A histidine in a loop, just ahead of a helix, marks this site on the phosphocarrier protein HPr from Lentisphaera. In the HPr family, this histidine carries the phosphoryl group that is relayed between proteins during sugar uptake.

The target sequence: MYTIDATVNNIHGIHCRPSSAIVKGAKSFESSITVNADGQTANLTNILELISLGLPQGASVSISAEGSDEEAAAKKIAELFEEIYDYPDK

The starting design, a 90-residue minibinder: SREFQRWLDEVRRTLRAIYRYAERLAERLRGEGGELGEVGQKAKDLMKAIRAFLRQLDQPYPHAYEDVLKIFQAVLKTHENIRADWKRLQ

On the target, that histidine is His15, with His12 in the same loop. Cys16, Arg17 and Ser20 follow on the helix, and another helical stretch presents Ile47, Leu48, Ile51 and Ser52. The binder meets this surface with its second and third helices and the loop between them.

All structures and outcomes here are computed rather than measured, with each effect judged by comparing predicted interfaces. Every mutation is made in the binder, and each mutant is compared with the incumbent, the best design up to that point.

## Gln56 to Leu

Gln56, on the binder's second helix, rests against the target's His15 and hydrogen-bonds to the backbone of Cys16. Replacing it with leucine is predicted to boost binding, and this mutant becomes the incumbent.

Leu56 gives up the hydrogen bond but keeps His15 and reaches Ile51. Nonpolar packing between those two target residues seems to be worth more than the polar contact.

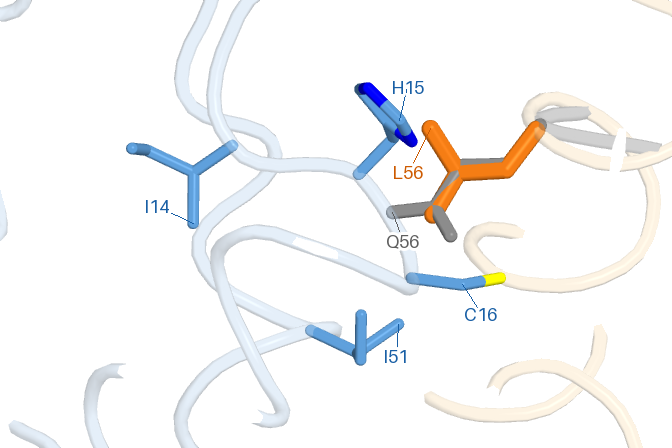
Gln56 to Leu near the target's Ile14, His15, Cys16 and Ile51, with the old side chain in gray, the new one in orange and target residues in blue. In every panel, a dashed line is a polar contact in that particular model; the description keeps to bonds found in a majority of the models.

## Ala49 to Asp

Also on the second helix, Ala49 touches the target's Leu48 and makes a backbone hydrogen bond to Ser52. The aspartate mutant scores below the incumbent and is dropped.

Asp49 still meets Leu48 and hydrogen-bonds to Ser52, but Ser52 trades its packing against the binder's Lys48 for Ala52. A larger, charged group is probably awkward so close to a leucine.

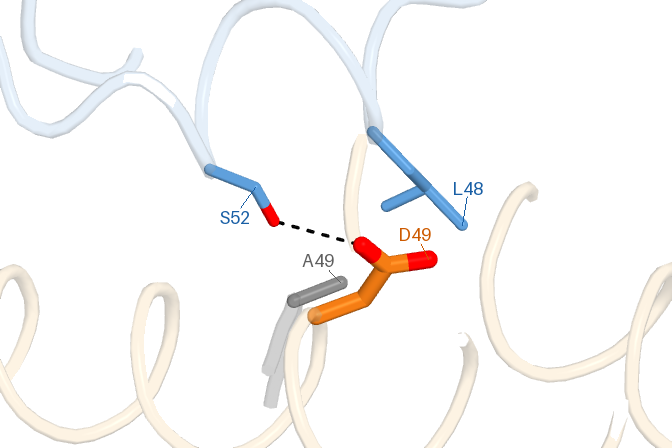
Ala49 to Asp, with the target's Leu48 and Ser52.

## Asp67 to Ser

Asp67, on the third helix, lies against the target's Cys16 and Arg17 and forms a salt bridge with the arginine. Serine leaves predicted binding about the same, so the aspartate stays.

Ser67 touches both residues without the charge pair, and the binder's Leu56 picks up Cys16. The salt bridge appears dispensable, perhaps because water competes for such charges.

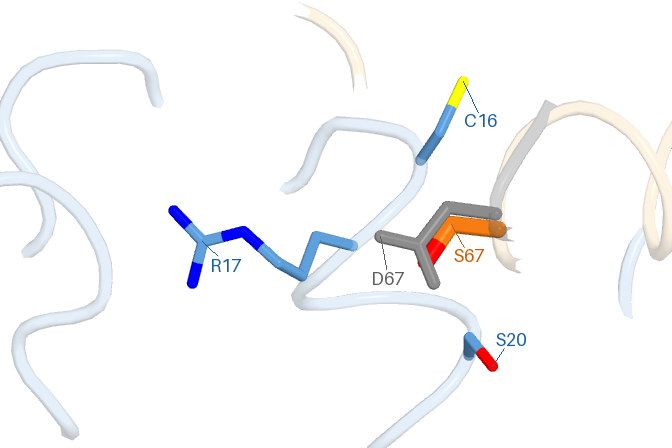
Asp67 to Ser, with the target's Cys16, Arg17 and Ser20.

## Asp45 to Phe

Asp45 sits on the second helix and has no consistent contact with the target. With phenylalanine here, the design scores level with the incumbent, which remains in place.

The ring does reach the target's Leu48 and Glu49. Extra contact at the rim, partly against a charged residue, apparently adds little.

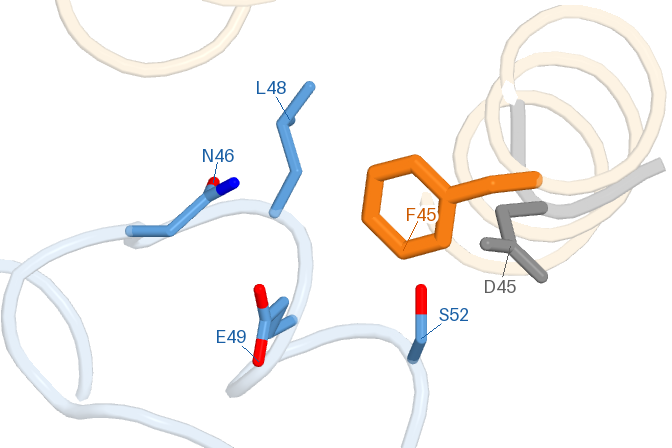
Asp45 to Phe, with the target's Asn46, Leu48, Glu49 and Ser52.

## Ile71 to Phe

From the third helix, Ile71 nestles among the target's Cys16, Ile47 and Ile51. Phenylalanine is predicted to diminish binding sharply, and is discarded.

Phe71 keeps those partners and adds Ser19, so lost contacts are not the explanation. More likely, the rigid ring is too bulky for a hollow that isoleucine already fills.

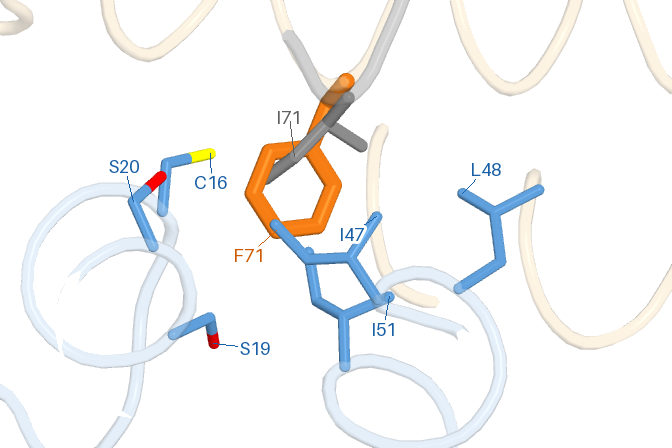
Ile71 to Phe, with the target's Cys16, Ser19, Ser20, Ile47, Leu48 and Ile51.

## Tyr61 to Leu

Tyr61, in the binder's loop, leans on the target's His12 and His15. The leucine mutant scores about the same as the incumbent and is not carried forward.

Leu61 covers both histidines, suggesting that an aromatic ring is optional. Elsewhere, the binder's Leu56 gains contact with Cys16 and its Asp67 hydrogen-bonds to Ser20, with no net benefit.

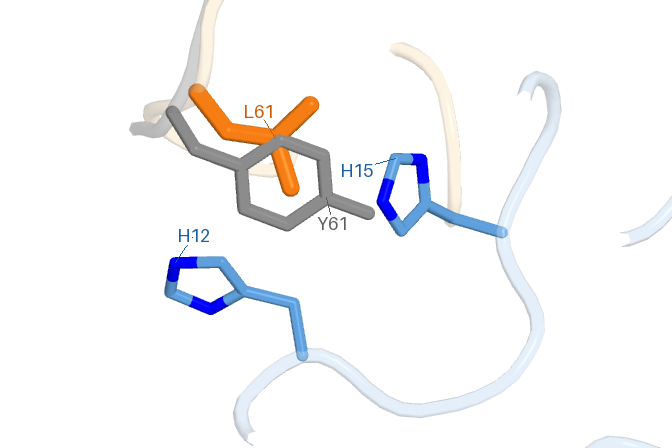
Tyr61 to Leu, with the target's His12 and His15.

## Phe53 to Tyr

Phe53 extends from the second helix to the target's Cys16. Adding a hydroxyl to make tyrosine is predicted to diminish binding, so phenylalanine is retained.

Tyr53 still touches Cys16, while the binder's Lys70 slips off the target's Ile47. The site may be fitted closely to phenylalanine, with little room or polar support for a hydroxyl.

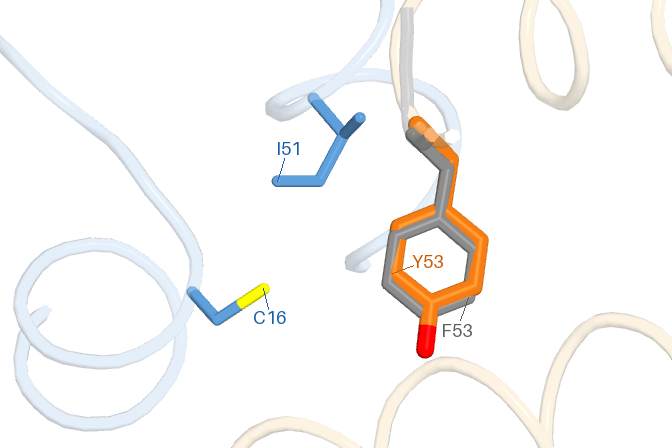
Phe53 to Tyr, with the target's Cys16 and Ile51.

## Val75 to Leu

Val75, on the third helix, sits against the target's Leu48. The leucine mutant scores far below the incumbent and goes no further.

Leu75 has the same partner, and Lys70 again loses the target's Ile47. These contacts hardly account for so large a drop, though a longer side chain might push the two surfaces apart.

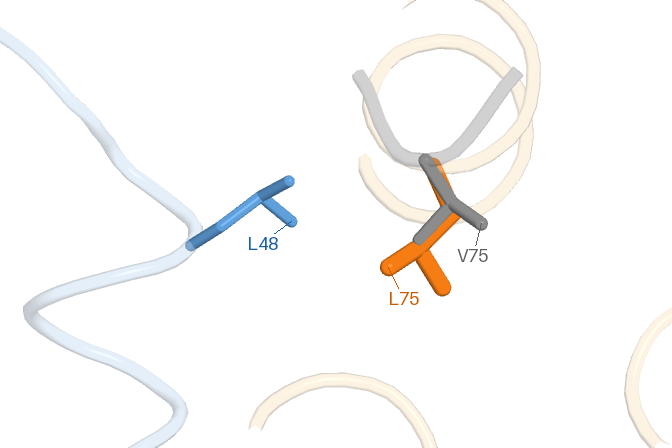
Val75 to Leu, with the target's Leu48.

## Tyr61 to Trp

Back in the loop, the tyrosine lying on the target's His12 and His15 becomes tryptophan. Predicted binding is essentially unchanged, and Tyr61 stays.

Trp61 meets the same histidines. Since leucine, tyrosine and tryptophan all perform alike, this position seems to have room for varied shapes.

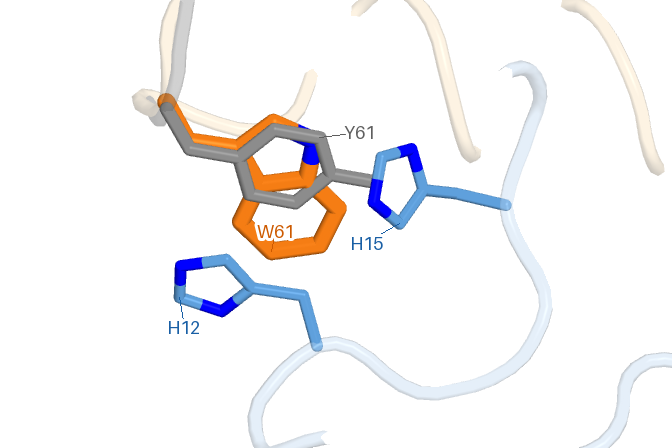
Tyr61 to Trp, with the target's His12 and His15.

## Phe53 to Met

Here Phe53, the ring against the target's Cys16, gives way to a flexible methionine. The result scores below the incumbent and is set aside.

Met53 loses Cys16 and only grazes Ile51, although the binder's Lys70 packs more closely on the target's Ser20. Together with the tyrosine result, this suggests that a flat, wholly nonpolar ring fits best.

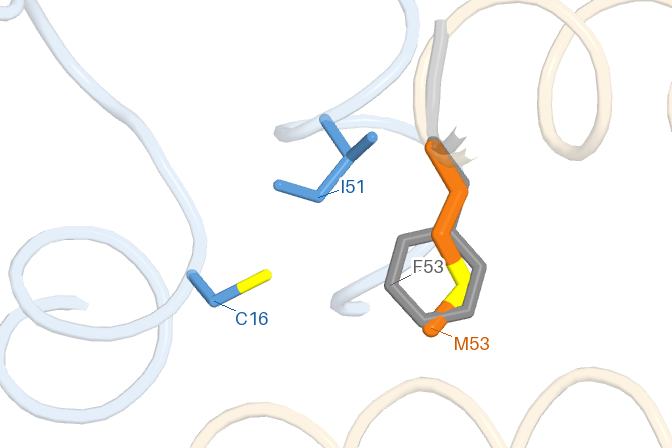
Phe53 to Met, with the target's Cys16 and Ile51.

## Glu38 to Arg

Glu38, on the second helix, makes no lasting contact with the target. Reversing its charge with arginine has no appreciable effect on predicted binding, and the incumbent stands.

Arg38 finds no partner either, so the position is probably too remote to matter.

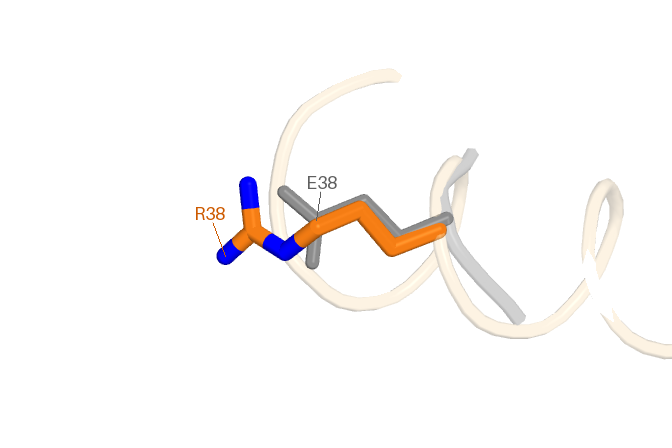
Glu38 to Arg, with no target residue near enough to be drawn.

## Asp67 to His

This mutant puts histidine in place of Asp67, which touches the target's Cys16 and pairs with Arg17. It is predicted to diminish binding greatly, so Asp67 remains.

His67 keeps both neighbors and hydrogen-bonds to Ser20, but the salt bridge is gone. Serine lost that bridge without penalty, which makes the ring's bulk the likelier problem.

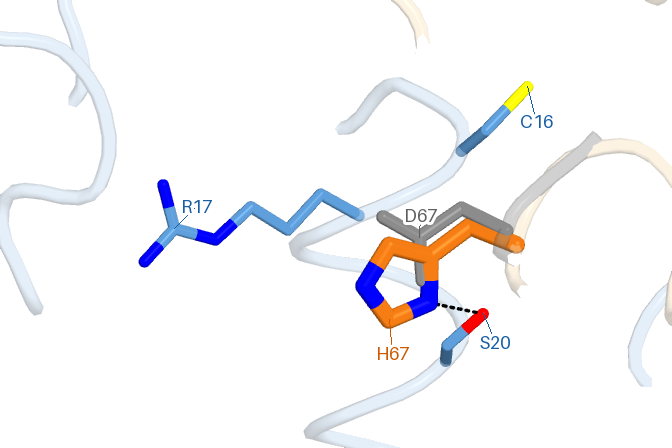
Asp67 to His, with the target's Cys16, Arg17 and Ser20.

## Lys70 to Leu

Lys70, on the third helix, hydrogen-bonds to the target's Ser20 and lies along Ile47. The leucine mutant scores above the incumbent and takes its place, carrying both Leu56 and Leu70.

Leu70 packs against Ser20 and Ile47, plausibly giving the isoleucine better nonpolar cover while removing a positive charge near the target's Lys24. The binder's Asp67 now hydrogen-bonds to Ser20 and its Leu56 touches Cys16, though the same shifts brought no gain with Tyr61 to Leu.

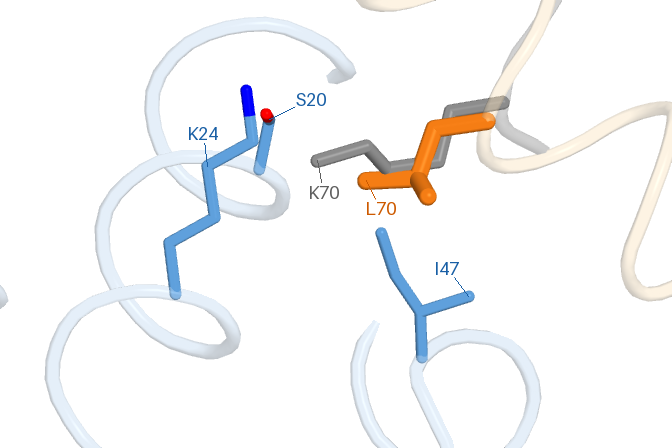
Lys70 to Leu, with the target's Ser20, Lys24 and Ile47.

## Ala52 to Leu

In the new incumbent, Ala52 on the second helix only brushes the target's Ile51 and Ser52. Leucine makes little difference to predicted binding and is not adopted.

Leu52 settles against both residues, but the binder's Phe53 loses its contact with Ile51. The gain and the loss may simply cancel.

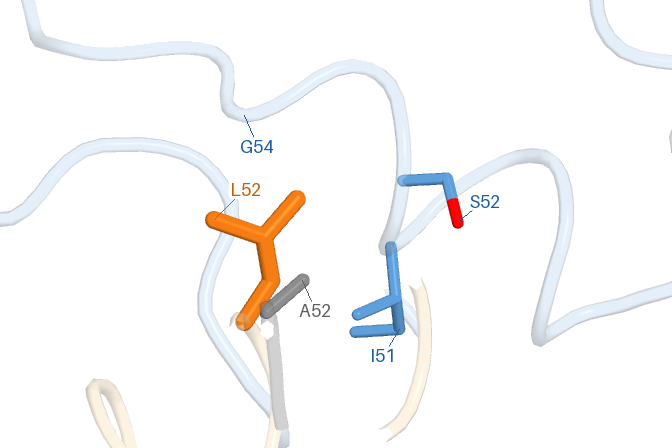
Ala52 to Leu, with the target's Ile51, Ser52 and Gly54.

## Lys48 to Arg

The binder's Lys48, on the second helix, hydrogen-bonds to Gln40 on a target strand and touches Ser52. Arginine scores on a par with the incumbent, so the lysine is kept.

Arg48 lacks the hydrogen bond and makes only glancing contact with Ser52. That peripheral bond seems to contribute little.

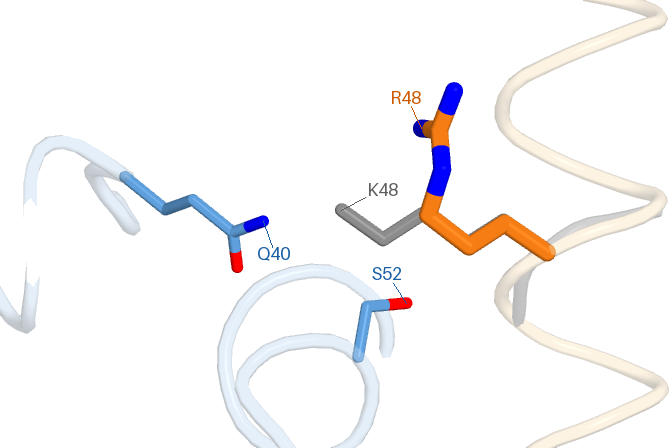
Lys48 to Arg, with the target's Gln40 and Ser52.

## Ala49 to Val

Ala49, still against the target's Leu48, is enlarged to valine. A steep fall in predicted binding follows, and the alanine stays.

Val49 keeps Leu48, but the binder's Lys48 loses Ser52 and its Phe53 loses Ile51, which Ala52 now touches. With both charged aspartate and nonpolar valine faring worse, limited space is the likely common cause.

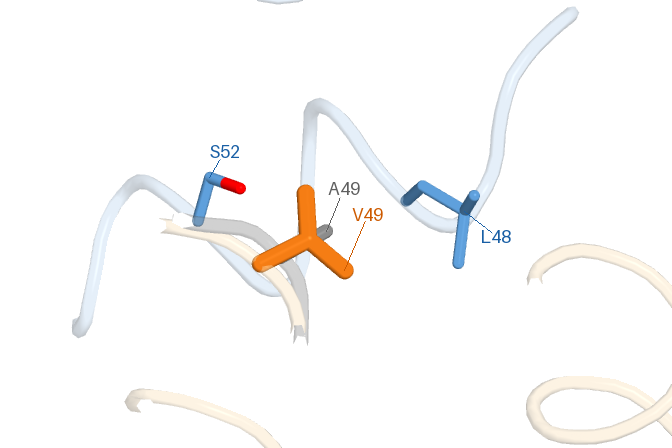
Ala49 to Val, with the target's Leu48 and Ser52.

## What this target wants

The best design overall combines Gln56 to Leu with Lys70 to Leu. It scores far above the starting design, and its interface is predicted with confidence.

Its sequence: SREFQRWLDEVRRTLRAIYRYAERLAERLRGEGGELGEVGQKAKDLMKAIRAFLRLLDQPYPHAYEDVLLIFQAVLKTHENIRADWKRLQ

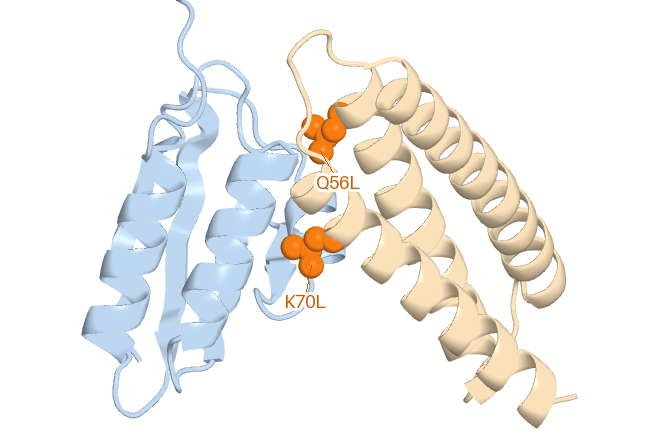
The final complex, with the target in pale blue, the binder in pale orange and the side chains that differ from the start as orange spheres.

The predictions favor a closely fitted nonpolar core. The binder's Ile71 sits among the target's Cys16, Ile47 and Ile51, while Phe53 covers Cys16 and Ile51 with a plain aromatic ring. Around that core, leucine is preferred to the original polar residues at binder position 56, against His15, Cys16 and Ile51, and at position 70, against Ser20 and Ile47.

The target's Leu48 appears to need compact partners, supplied by the binder's Ala49, Val75 and the untested Ala74. Binder position 67, beside the target's Arg17, also favors a small side chain, either aspartate or serine. Position 61 accepts aliphatic or aromatic cover for the target's histidines, and the mutations tried at binder positions 38, 45, 48 and 52 make little difference.

What the predictions chiefly disfavor is added bulk where the fit already seems tight, at binder positions 49, 67, 71 and 75, along with swapping Phe53 for tyrosine or methionine. A side chain that touches more of this target is not necessarily predicted to bind it better.